# Interface replacements in a minibinder against ElaA

The target is the ElaA protein from Nevskiaceae.

Target sequence: MTDVVFRWYDWHALDADTLYGLLRLRADVFIVEQQCAYADIDGLDPRCLHLCGHDTDGNLLAYLRLLPPGVKVPQVAIGRLVVHPSARGGGLGRRAMREALMQCAERYPGQSVFLSGQAHLQRFYASLGFAPISAPYLEDGIPHIDMLRKTP

Starting binder sequence: SEEEEAENAAKLAELEALYEKFVANSEGATDDEISARIRTLAELSGSPFLKMVAEMFVKGIKEKGQPASTSLYQFFLAIKSEFMPDDFVV

All structures and outcomes described here are computed predictions, not experimental measurements.

## 1. Variant Q74F

Against the starting design, Q74F likely loses on binding. Q74, in binder helix 4, hydrogen-bonds to the backbone of target Q34 and Q35 and rests against target I142. A phenylalanine side chain cannot form these bonds, which may explain why the variant has no reliable placement on the target.

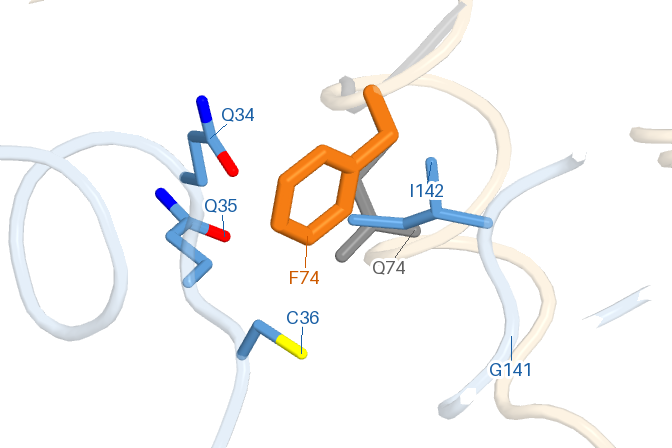
Q74F overlaid on the earlier pose near target Q34, Q35 and I142, with the old side chain gray, the new one orange and target residues blue. Throughout, dashed lines are the polar contacts of just the one model drawn; the text counts only contacts that most of the models share.

## 2. Variant Q66L

The Q66L replacement is predicted to compromise affinity. Binder Q66 lies in a loop against target G141, and with leucine the binding arrangement becomes uncertain. Since glycine offers mainly backbone, a polar neighbour plausibly suits it better than a purely hydrophobic one.

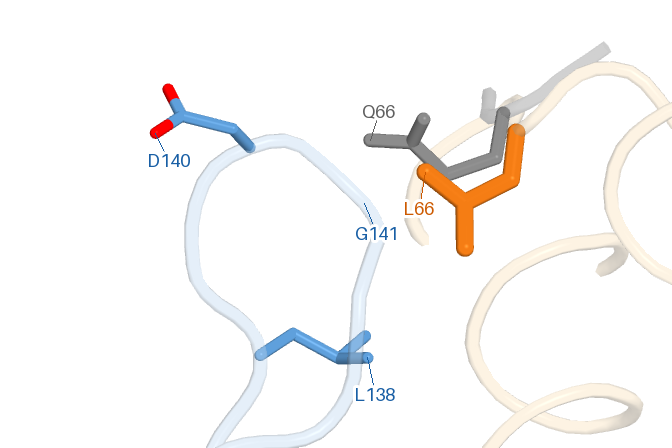
Q66L beside target L138, D140 and G141.

## 3. Variant A78K

If the binder takes on A78K, its engagement with the target will likely be severely impaired. The methyl group of A78, in helix 4, sits against target H120. The lysine variant finds no dependable docked position, suggesting that a long, charged chain does not fit here.

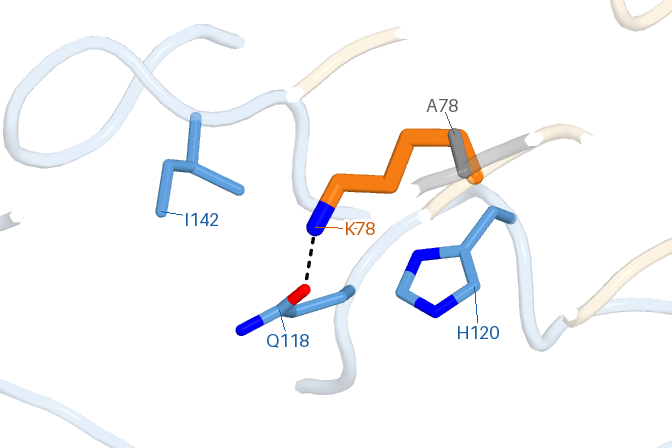
A78K among target Q118, H120 and I142.

## 4. Variant G60L

Incorporating G60L is expected to reduce affinity. G60, in binder helix 3, only grazes target L138. Leucine might seem a natural hydrophobic partner, yet the complex cannot be modelled with confidence. The added bulk may crowd the interface or disturb the binder's own packing.

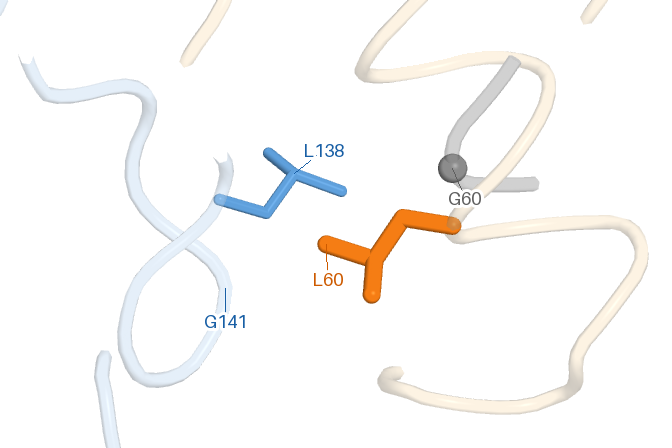
G60L near target L138 and G141.

## 5. Variant Y73R

Predicted binding places Y73R below the current lead, still the starting design. Y73, in helix 4, hydrogen-bonds to the backbone of target E33 and lies against target Q34 and Q35. Arginine can also donate hydrogen bonds, but it yields no convincing complex, perhaps because the rigid aromatic surface is missing.

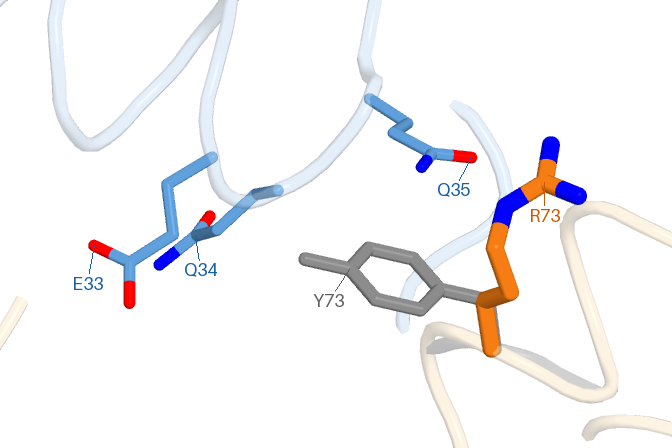
Y73R overlaid on the earlier pose, with target E33, Q34 and Q35.

## 6. Variant E82V

Against the current lead, E82V likely ties on binding. E82, in helix 4, forms a salt bridge with target R123, whereas valine makes no persistent target contact. Elsewhere, binder F49 gains contact with target A119. The salt bridge appears dispensable, but the lead is unchanged.

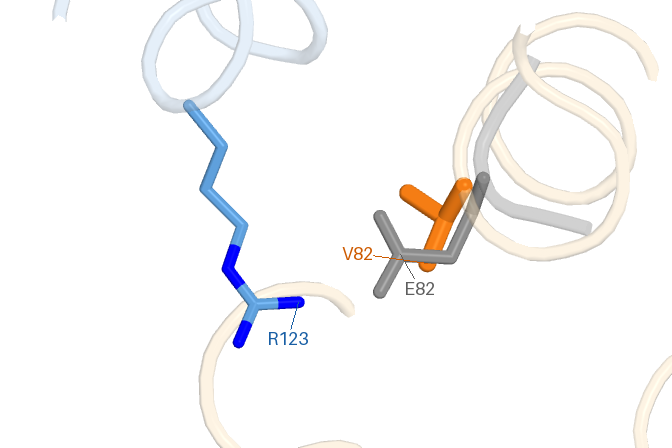
E82V opposite target R123.

## 7. Variant F57Q+D87L

The F57Q+D87L pair is predicted to compromise affinity heavily. F57, in helix 3, leans on target P143, while D87, in helix 5, skims the target's G89–G91 loop. No trustworthy arrangement emerges for the variant. Losing hydrophobic packing against proline is a plausible cause, although the two effects cannot be separated.

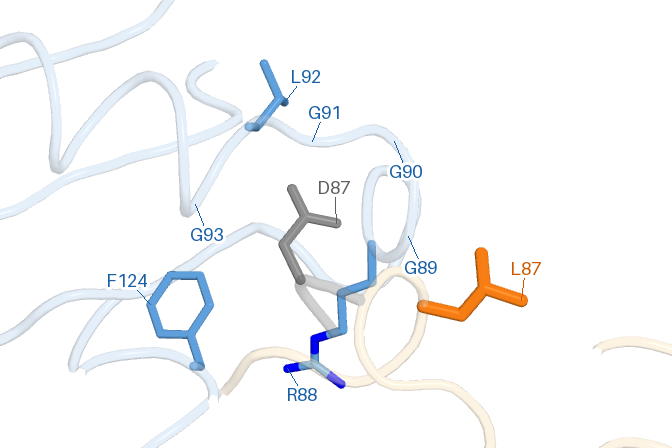
D87L overlaid on the earlier pose, near target R88, G89, G90 and G91.

## 8. Variant F49L

If the binder takes on F49L, its engagement will likely be greatly enhanced. In helix 3, F49 contacts target R123, while leucine reaches both H120 and R123. Further away, binder D86 gains packing and a backbone-to-backbone hydrogen bond with target G89, and binder F88 gains a backbone hydrogen bond to target R88. The smaller hydrophobic side chain may let the binder seat more closely. This variant becomes the current lead.

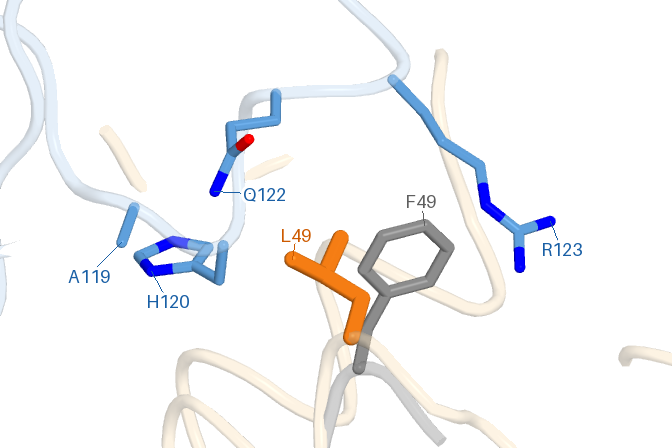
F49L with target A119, H120, Q122 and R123.

## 9. Variant S81G+E82Y

Incorporating S81G+E82Y is expected to boost affinity. In helix 4, position 81 only brushes target H120 and L121 as either serine or glycine. Y82 exchanges the salt bridge for packing against target R123, a common pairing of aromatic ring and arginine.

Binder F57, P85 and V89 gain contacts with target I142, F124 and L81, respectively, while binder F88 loses its bond to target R88 and its packing against target L121 and F124. Neither replacement can be credited alone, and both join F49L in the current lead.

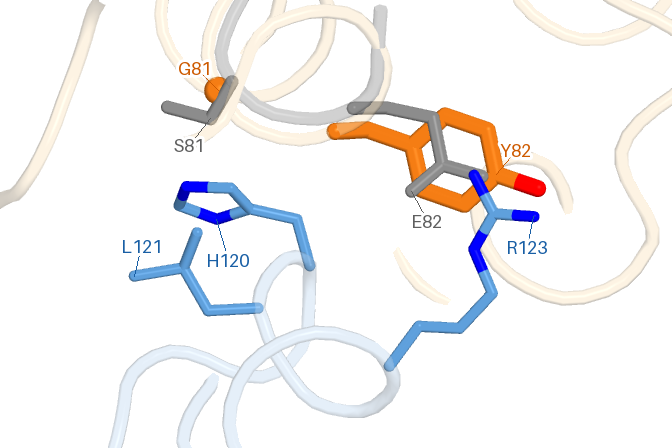
S81G+E82Y beside target H120, L121 and R123.

## 10. Variant Q66H

Modelled binding puts Q66H level with the current lead, and it is not retained. Histidine keeps the binder loop's contact with target G141. Taken with the leucine result, this suggests a preference for a polar side chain here.

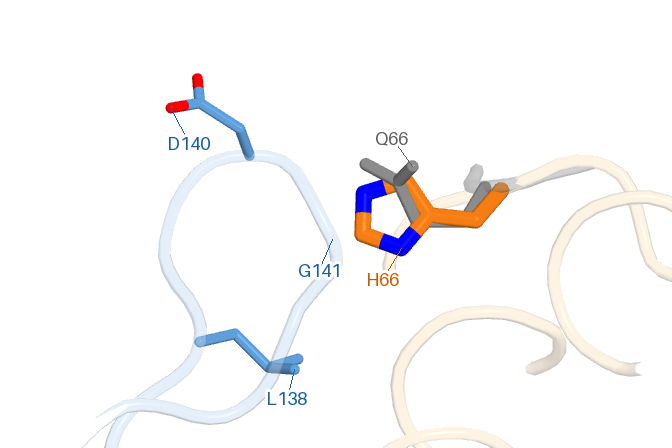
Q66H near target L138, D140 and G141.

## 11. Variant A78Q

Against the current lead, A78Q likely loses on binding by a wide margin. Glutamine maintains contact with target H120 and adds a hydrogen bond to target Q118, so the contacts alone do not explain the loss. As lysine also fares very poorly, limited space is a reasonable inference.

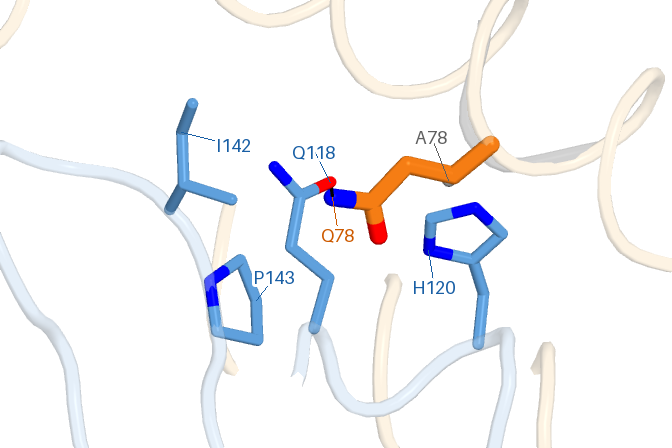
A78Q among target Q118, H120, I142 and P143.

## 12. Variant F57R

The F57R replacement compromises predicted affinity. Arginine preserves the contacts with target I142 and P143 and adds a hydrogen bond to the backbone of target G141, but binder Q74 loses contact with target I142. The new bond may not repay the cost of placing a charge on a hydrophobic patch.

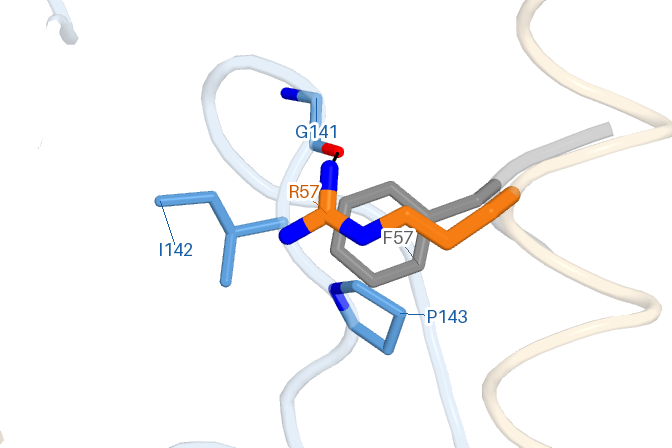
F57R against target G141, I142 and P143.

## 13. Variant T70K

If the binder takes on T70K, its engagement will likely be preserved. T70, in helix 4, scarcely reaches target Q35, whereas the longer lysine rests against it. This extra contact seems to contribute little, and threonine stays.

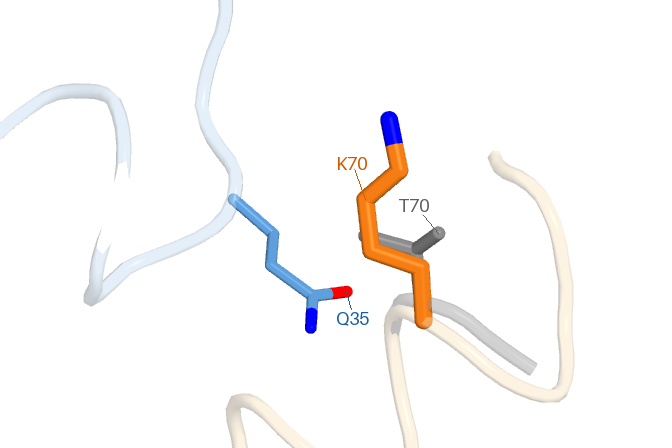
T70K next to target Q35.

## 14. Variant D87Q

Incorporating D87Q is predicted to boost affinity. In the current lead, D87 contacts target G89 and hydrogen-bonds to its backbone, while glutamine only lightly touches target R88 and G89. However, binder D86 gains a hydrogen bond to the backbone of target G91, and binder F88 and V89 gain backbone hydrogen bonds to target R88. Binder V89 and V90 lose contact with target L81 and F30, respectively.

The replacement may let neighbouring residues settle more favourably along the target loop. It is carried forward.

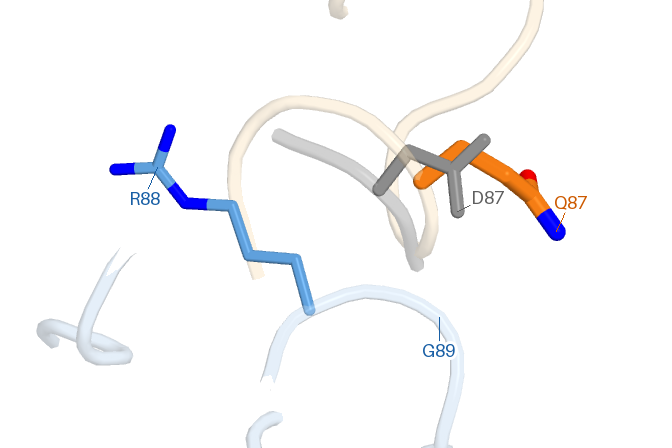
D87Q beside target R88 and G89.

## 15. Variant F57W+Y82W

Computed binding places F57W+Y82W level with the current lead. W57 keeps the contacts with target I142 and P143. W82 keeps tyrosine's packing and backbone hydrogen bond with target R123 and also reaches target H120. Binder V89 gains contact with target L121, but binder Q66 and Q74 lose theirs with target G141 and I142, respectively. Gains and losses may cancel, and the pair is not adopted.

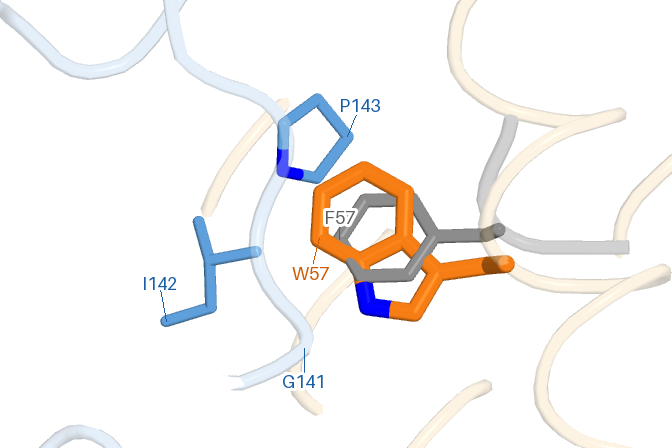
F57W with target G141, I142 and P143.

## The final design and the target's preferences

The best design overall carries F49L+S81G+E82Y+D87Q and ranks far above the start in predicted binding, with a confidently modelled interface.

Final binder sequence: SEEEEAENAAKLAELEALYEKFVANSEGATDDEISARIRTLAELSGSPLLKMVAEMFVKGIKEKGQPASTSLYQFFLAIKGYFMPDQFVV

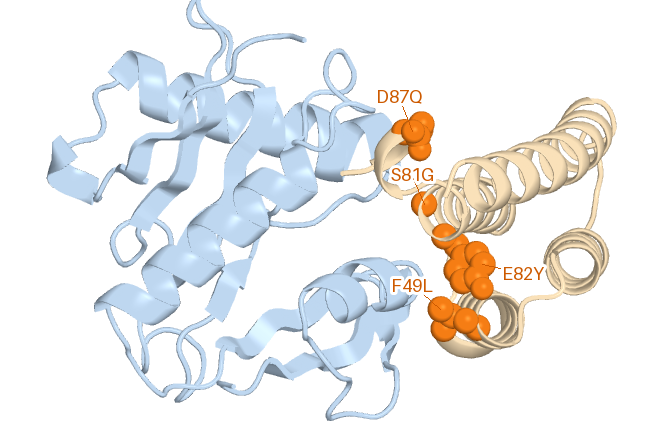
The whole final complex, with the target pale blue, the binder pale orange and side chains that differ from the start as orange spheres.

The predictions favour a binder whose helix 4 presents Y73 and Q74 to the backbone of target E33–Q35, with a small alanine at 78 against target H120. In helix 3, they favour leucine over phenylalanine at 49, which finally rests against target Q122, and an aromatic residue at 57 over target I142 and P143. Binder M52 and M56 pack nearby but are untested. Binder position 66 appears best kept polar, and an aromatic residue at 82, accompanied by G81, suits target R123. In helix 5, glutamine is preferred to aspartate at 87, with its neighbours hydrogen-bonding along the target's R88–G91 loop.

On the binder, the predictions disfavour long side chains at 78, leucine at 60 or 66, arginine at 57 or 73, and phenylalanine at 74. Size and chemical fit appear to matter more than an added hydrogen bond alone.